# Reading the interface between a minibinder and an ESAT-6-like protein

Our target is an ESAT-6-like protein from an unclassified Butyrivibrio, and our binder has 70 residues in three helices.

Target sequence: MADVNIQVDVKKLRALAESVDKVQTELRESCYSAKGQIDSLKNIWTGEAANTYQTSFQKLMDECNEALTTMGKMVNSLYDSADRYDQVAKDLKNSKDIPKLPTNVFS

Starting binder: MKKKKLEDEDEYEEMVKESKKELQSSWKEFAELVKLIMEEIDDDDDDDKKFFEEQYETPEAITKAIAKLP

The predicted pose of the binder on its target:
């Protein structure tokens, strides 16, 4: 019986997915907090300098959104991969889990 | 009414710099995690490697994304 490449550590793969999910959550919270603070300044700060900084901030928010999208896709992909590996392992265990390891006079 | 002081510009600039720094830090953590993931699955399983490459282009693309952060 050939060993399947089940040596992928599914537990570690899930832990990595959780770590990516945590990084995404922290970035999202930071972006929302920064946006809220900057929006408060828009009500009281105007002029050419304010417009310049607001444009730069909008670019930054666009970059944050791209990063958040990428992280979210990775989290989904990692959980999908982990589920696939778990299913393969279960299928192999079930096919080997035939009750026929007799303790009779084997030697 | 006394507003639009130099302090407002400094505060705005500081918030933008802080936000860029946090984005850079988060992306660097993400890139490190991608490297660990590729090492975990980039053994003998081309299907898993292709799966990640289709979702995130390549480890090279991730590295380029980090370089784009200010």
């Amino acid at each position: 019986m050939a060993d399947v490449n089940i040596q992928v550590d599914v537990k570690k793969l899930r832990a990595l997915a959780e770590s990516v999910d945590k990084v995404q959550t922290e970035l999202r919270e930071s972006c929302y907090s920064a946006k809220g603070q900057i929006d408060s300044l828009k009500n009281i700060w105007t002029g050419e300098a304010a417009n310049t900084y607001q444009t730069s901030f909008q670019k930054l928010m666009d970059e944050c959104n791209e990063a958040l999208t990428t992280m979210g896709k990775m989290v989904n992909s990692l959980y999908d991969s982990a589920d696939r590996y778990d299913q393969v392992a279960k299928d192999l265990k079930n096919s080997k889990d035939i009750p026929k390891l007799p303790t009779n006079v084997f030697s | 009414m006394k507003k639009k002081k130099l302090e407002d510009e400094d505060e705005y600039e500081e918030m933008v710099k802080e936000s860029k720094k946090e984005l850079q830090s988060s992306w660097k953590e993400f890139a490190e995690l991608v490297k660990l993931i590729m090492e975990e699955i980039d053994d003998d399983d081309d299907d898993d490697k292709k799966f990640f490459e289709e979702q995130y282009e390549t480890p090279e693309a991730i590295t380029k994304a980090i370089a784009k952060l200010p």

The site is largely helical. The binder's first helix lies along target residues that include L16, V20, L27 and M71, while its second helix and the following loop meet target M74, S77, L78 and Y85. Every structure here is computed, and every verdict on binding is a prediction from a modelled interface, with nothing measured.

Each candidate mutates the working design, the best binder so far, and is compared with it.

## 1. E9→R, W27→F, F52→Y

Does this candidate bind better, worse or about the same? Better, by prediction, and it becomes the working design.

Binder Y52 keeps the old phenylalanine's contacts with target M74 and L78, and adds hydrogen bonds to target S77 and the L78 backbone. The smaller F27 trades target T70 for L27 and C64, while R9 lets go of target W45. The pose also shifts, so no single mutation can take the credit.

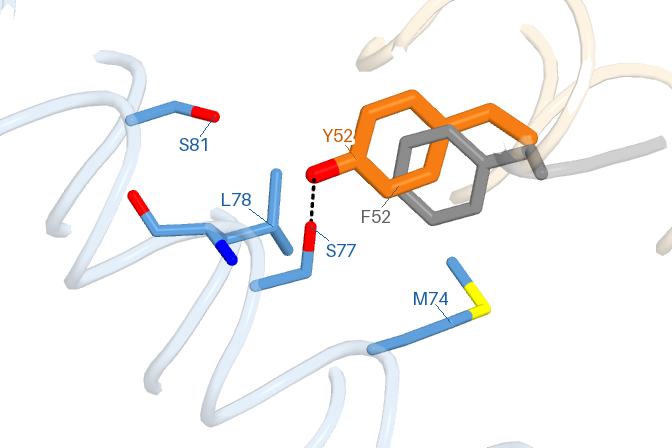
F52→Y by target M74, S77, L78 and S81, with the old binder overlaid on the new pose, the old side chain gray, the new one orange and target residues blue. Only one of the repeated predictions is pictured each time, with dashes for its possible hydrogen bonds; some don't hold up in repeat predictions, and the text doesn't count them.

## 2. E40→S, Q55→D

What happens to complex formation? It is predicted to be strongly disfavoured, and we keep the working design.

No reliable pose emerges. Binder E40 had lain against target K12 and L16, forming a salt bridge with the lysine, and Q55 had touched target T70 and M74. Both replacements are shorter and may simply fail to reach.

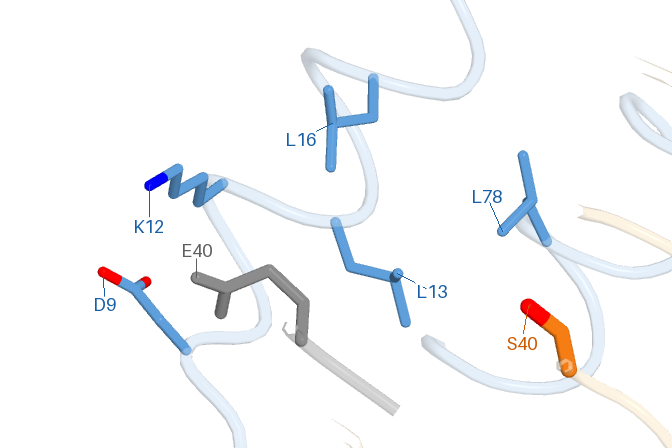
E40→S by target K12, L13 and L16, overlaid on the earlier pose.

## 3. M1→N, E29→F, V34→T

Is binding preserved? No, predicted binding is reduced, and the candidate is dropped.

The binder's first residue loses target I44. F29 still touches target V23 and removes a negative charge near target E26, and T34 settles against target M74. Those two look harmless, but binder L23, E40 and I62 each lose a contact, which may contribute.

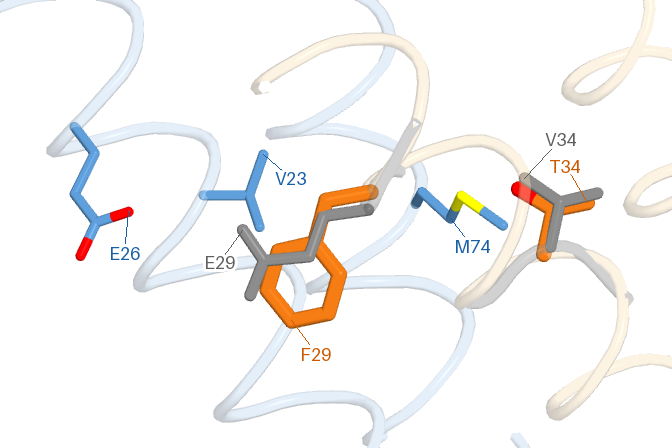
E29→F and V34→T with target V23, E26 and M74.

## 4. S19→D, S26→R, D44→R

Is this one stronger, weaker or unchanged? Stronger, in the model, and all three mutations go forward.

Binder S26 had rested on target L27; arginine reaches target E26 and forms a salt bridge. Where S19 only grazed target A34, D19 hydrogen-bonds to its backbone and to target Q37. R44 finds target F106, where aspartate had no lasting partner. Any of these gains could help.

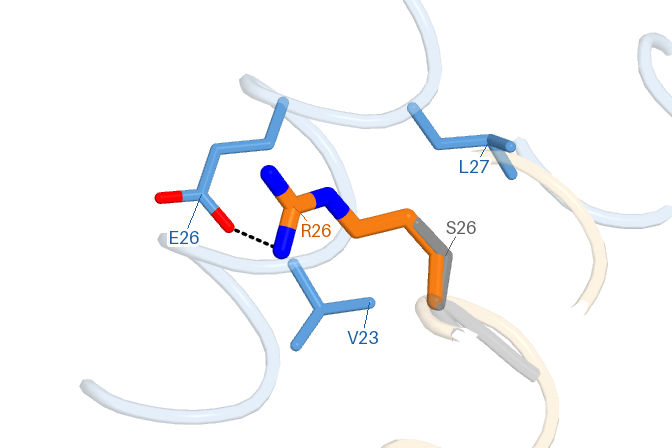
S26→R with target V23, E26 and L27.

## 5. E40→I, A65→K

How does complex formation respond? It is predicted to be favoured, and we adopt both mutations.

Binder E40 had a salt bridge with target K12 but also a hydrogen bond to the backbone of an acidic neighbour, target D9. Isoleucine gives these up and nestles against target D9, K12 and L13, so nonpolar packing may be worth more here. K65 exchanges alanine's contact with target L60 for a faint one with E63.

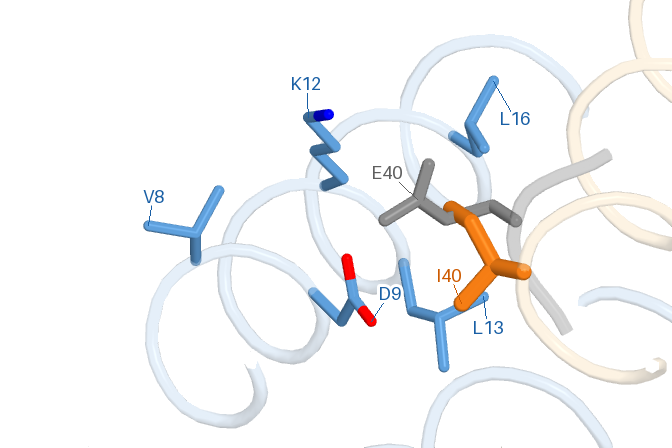
E40→I with target D9, K12, L13 and L16.

## 6. K5→A, E29→L, Y56→H

Does binding survive? Predicted binding falls sharply, so the working design stays.

The model cannot place this binder confidently. Its K5 had only brushed target I44, and E29 had sat near the like-charged target E26. Y56 had most to lose, covering target T70, K73, M74 and S77 and making two hydrogen bonds. The smaller histidine is therefore the likeliest cause.

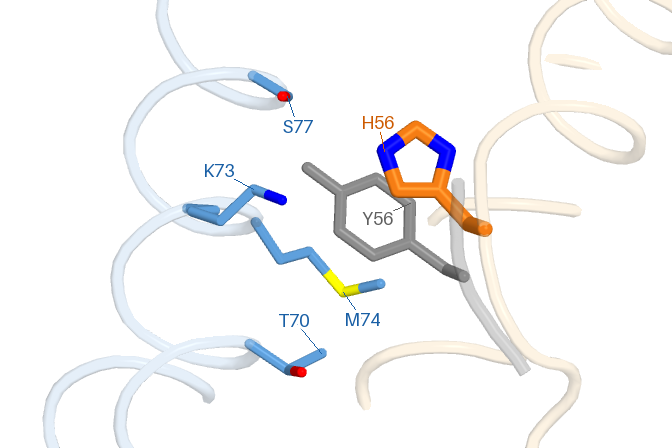
Y56→H by target T70, K73, M74 and S77, overlaid on the earlier pose.

## 7. K5→G, R26→P, K28→Y

Better, worse or the same? Far worse, by prediction, and none is kept.

The binder takes a different pose. P26 lies by target E63 and C64, and the salt bridge to target E26 is gone. Proline lacks the backbone NH that a helix needs, so it may also distort the first helix. Neither G5 nor Y28 holds a target contact.

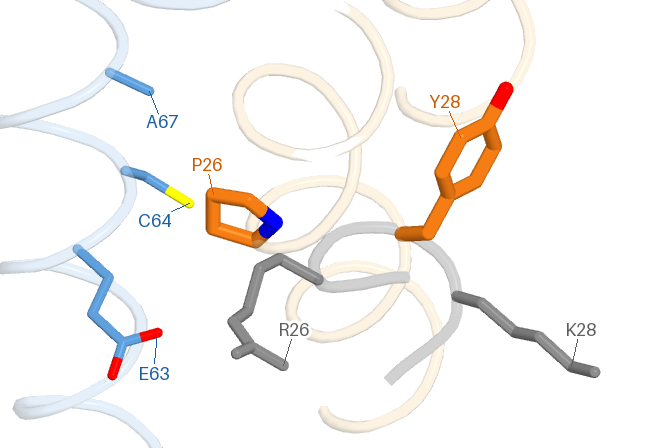
R26→P and K28→Y with target E63, C64 and A67, the old binder overlaid on the new pose.

## 8. I40→V, D45→I

What should we expect for complex formation? The model strongly disfavours it, and the candidate is set aside.

There is no dependable pose to inspect. Valine removes one carbon from the binder side chain that met target D9, K12 and L13. Isoleucine replaces a loop aspartate that lay against target Y85, and might alter that loop's shape. We cannot separate the two effects.

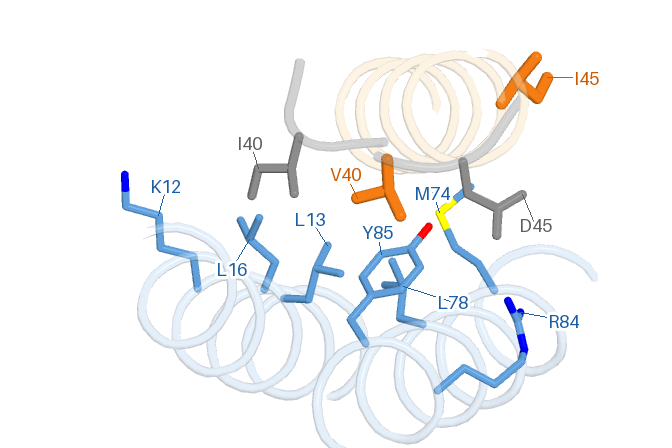
I40→V and D45→I by target K12, L13, R84 and Y85, overlaid on the earlier pose.

## 9. F27→L, D48→T, Y52→W

Is binding retained? No, it is predicted to be much weaker, and the working design stands.

Binder D48 had hydrogen-bonded to target S81 and Y85 and formed a salt bridge with R84; threonine hardly reaches S81. W52 touches only target M74, losing tyrosine's contacts with S77, L78 and S81. Binder L27 meets target C64 in place of L27 and A67. Each could contribute.

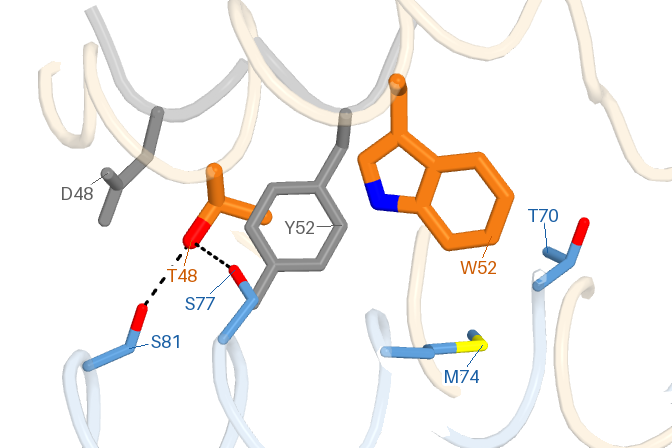
Y52→W and D48→T with target M74, S77 and S81, the old binder overlaid on the new pose.

## 10. D48→Y, K65→N

Do these help, hurt or change nothing? They are predicted to hurt greatly, and both are discarded.

Binder Y48 touches target S77, D80 and R84 and hydrogen-bonds to D80, while N65 gains a hydrogen bond to target E63. Yet aspartate's salt bridge and hydrogen bonds are gone, and binder L23 loses target L60 and C64. The new contacts apparently cannot compensate.

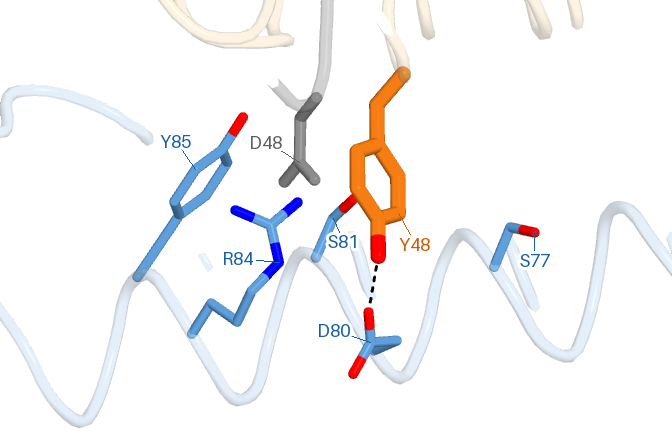
D48→Y with target S77, D80, S81, R84 and Y85.

## 11. K5→G, Y12→Q, E22→S

Where does this leave complex formation? Essentially unaffected, by prediction, so we keep the working design.

Binder Q12 only skims target L41, where tyrosine had rested, and G5 loses a faint contact with target I44. S22 retains the hydrogen bond to target S30. These positions seem to carry little, which also makes K5→G an unlikely culprit in candidate 7.

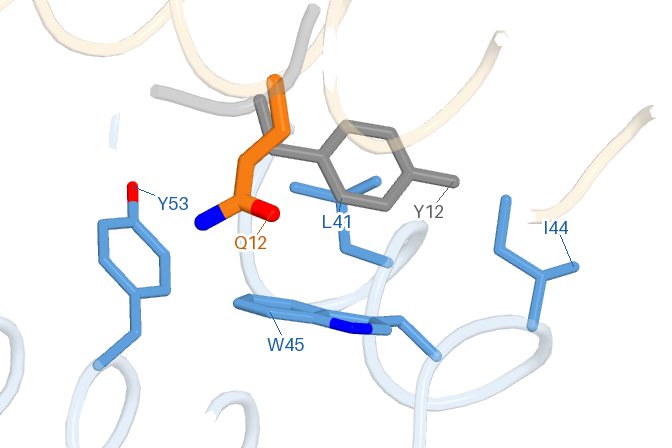
Y12→Q with target L41, I44, W45 and Y53.

## 12. E22→G, E29→K, Y52→F

Does binding hold? Yes, it is predicted to be essentially preserved, though nothing is carried forward.

Binder G22 loses target S30, and K29 touches target V23 while removing the like-charge pairing with E26. F52 loses tyrosine's hydrogen bonds but stays against target S77 and L78. The ring may matter more than its hydroxyl, unless K29 masks a loss.

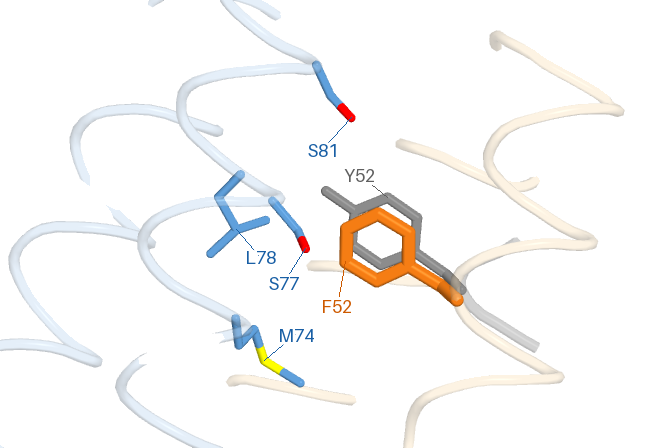
Y52→F with target M74, S77, L78 and S81.

## 13. L23→H, D45→P, D48→R

Is this a gain, a loss or a draw? A large predicted loss, and the candidate is dropped.

No trustworthy pose is found. Polar histidine replaces a binder leucine that sat among target S30, C31, L60 and C64. Proline constrains the loop beside target Y85, and arginine puts a positive charge where D48 had paired with target R84. All are plausible liabilities.

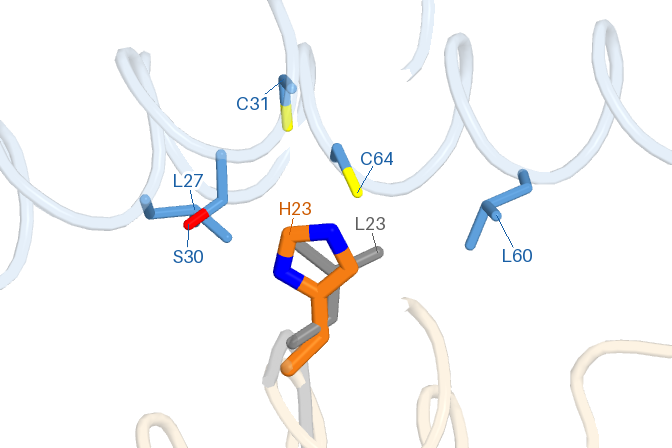
L23→H by target S30, C31, L60 and C64, overlaid on the earlier pose.

## 14. M15→L, L23→M, P70→I

What becomes of complex formation? The model favours it, and this is our new working design.

Binder M23 keeps target S30, C31 and L60, gives up C64, and adds L27 and M61. Its long, flexible side chain seems suited to this mostly nonpolar patch. L15 loosens contact with target Q37 and I70 loses target S56, making M23 the likeliest contributor, though it is not tested alone.

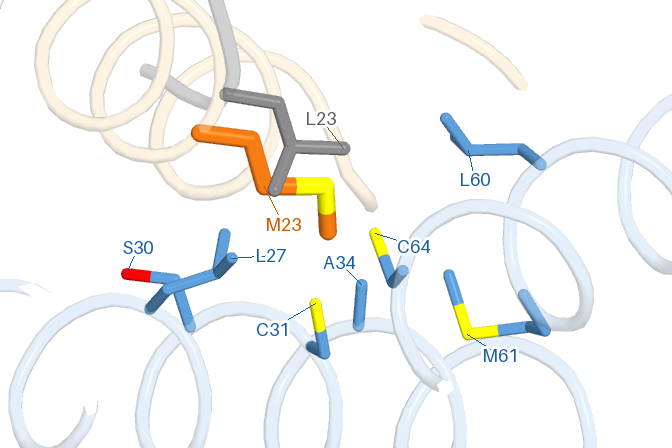
L23→M with target L27, S30, C31, L60 and M61.

## 15. E7→Y, F30→L, D45→W

Is binding maintained? No, the model weakens it greatly, and we keep none of these.

Binder F30 had spanned target V20, M71 and M74; leucine gains V23 but loses M74. W45 still touches target Y85, and Y7 makes slight new contact with target I44. Binder Y56 also loses its hydrogen bonds to the target backbone, suggesting a looser fit around target M74.

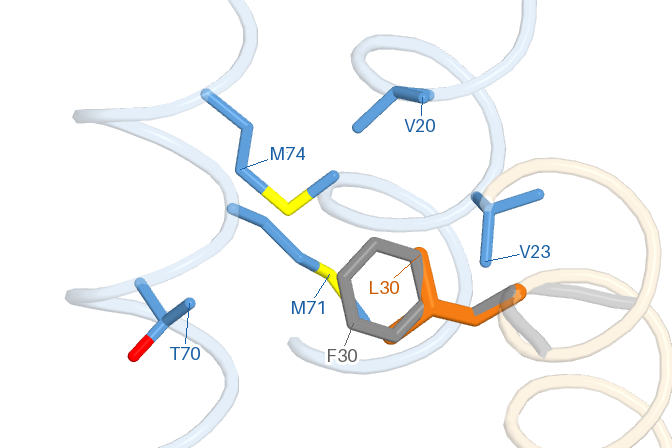
F30→L with target V20, V23, M71 and M74.

## 16. K3→L, D19→Y, L69→M

Tighter, looser or the same? Much looser, by prediction, so the working design remains.

Binder Y19 hydrogen-bonds to target S33 and Q37 but loses aspartate's bond to the target A34 backbone. L3 leaves target I44, and M69 keeps target L60 and E63. With gains and losses elsewhere too, the contacts do not readily explain so large a fall.

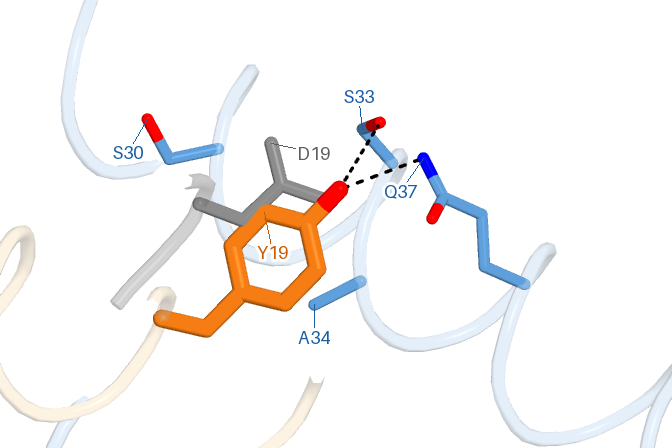
D19→Y with target S30, S33, A34 and Q37.

## 17. E13→P, D45→H, Y56→N

How does the complex fare? Its formation is predicted to be strongly disfavoured, and the mutations are discarded.

All three binder positions lose touch: P13 with target Y53, H45 with target Y85, and N56 with target T70, K73, M74 and S77. As in candidate 6, a smaller residue at 56 accompanies a steep decline, although proline in the first helix may share the blame.

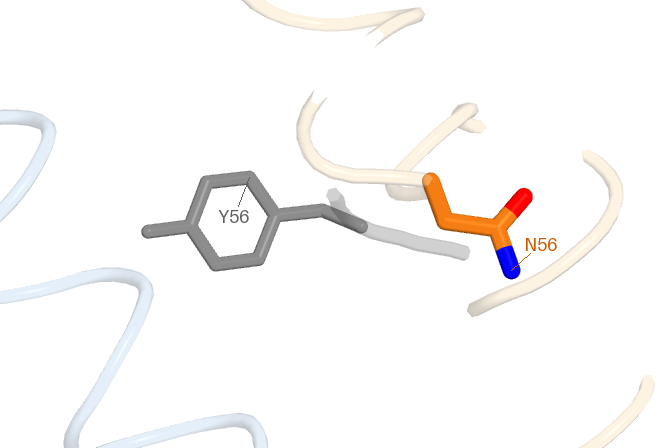
Y56→N, the old binder overlaid on the new pose, with no target residue near enough to draw.

## 18. E22→S, I41→V

Does binding persist? Yes, predicted binding is about the same, and the working design is unchanged.

Binder S22 hydrogen-bonds to target S30, which glutamate now only grazes. The shorter V41 loses target L13 and nearly loses Y85. Those contacts seem dispensable, or are offset by small gains at binder positions 22, 48 and 65.

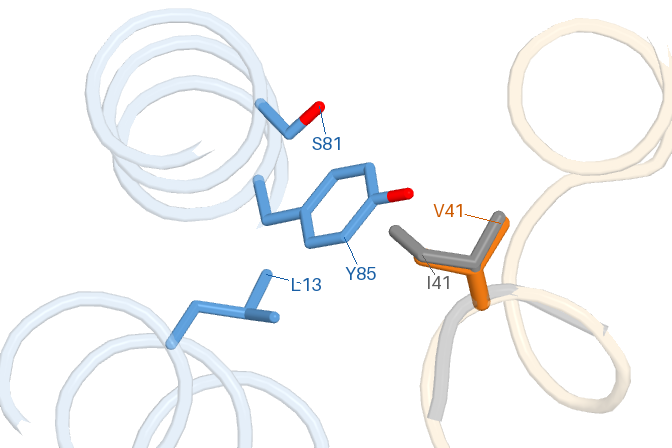
I41→V with target L13, S81 and Y85.

## 19. M23→L, R44→N, D48→V

Better, worse or no different? Far worse, in the model, and none is adopted.

Binder L23 keeps only target L27 and S30. R44 had met target I6 and Y85 and paired with D9; asparagine touches just target Q7. V48 loses the hydrogen bonds to target S81 and Y85 and the bridge to R84. Leucine served in earlier working designs, so the two lost charges look more suspect.

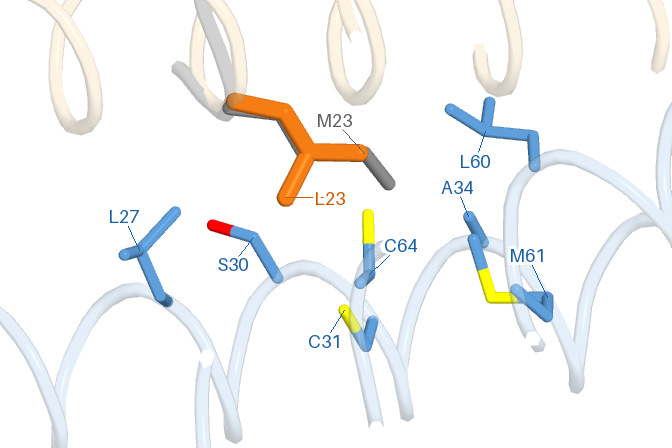
M23→L with target L27, S30, C31, L60 and M61.

## What this target wants

The best design is candidate 14, which accumulates the mutations of candidates 1, 4 and 5 as well. It has a confidently modelled interface and is predicted to bind far better than the starting binder.

Final binder: MKKKKLEDRDEYEELVKEDKKEMQSRFKEFAELVKLIMEIIDDRDDDDKKFYEEQYETPEAITKKIAKLI

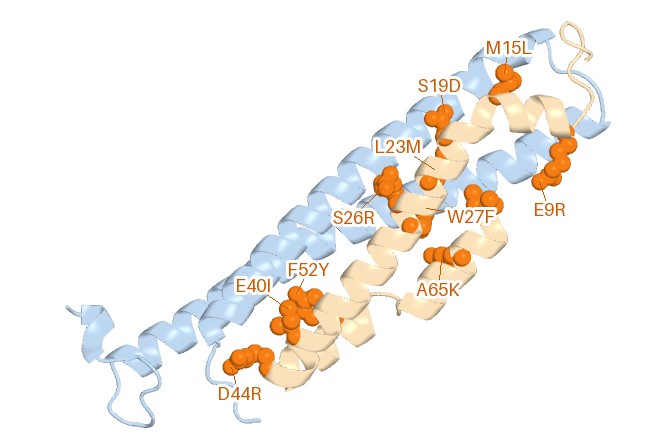
The whole final complex, with the target pale blue, the binder pale orange and side chains that differ from the start as orange spheres.

Because mutations always come in groups, these lessons are inferences. The predictions favour a nonpolar face on the binder's first helix: M23 against target L27, L60 and M61, F27 by target C64 and A67, F30 across target V20, M71 and M74, and I40 by target L13. They favour tyrosine at binder position 56 and tyrosine or phenylalanine at 52, covering the target from T70 to L78.

Around this core they favour matched charges, with binder R26 facing target E26, R44 facing target D9, and D48 facing target R84 while hydrogen-bonding to S81 and Y85. Binder D19 suits the target's S33 and A34. Binder positions 5, 12, 22 and 41 appear more forgiving.

The predictions argue against proline in the first helix, histidine at binder position 23, and replacing binder D45, D48 or Y56: every candidate that changes one of these three is predicted to bind far more weakly.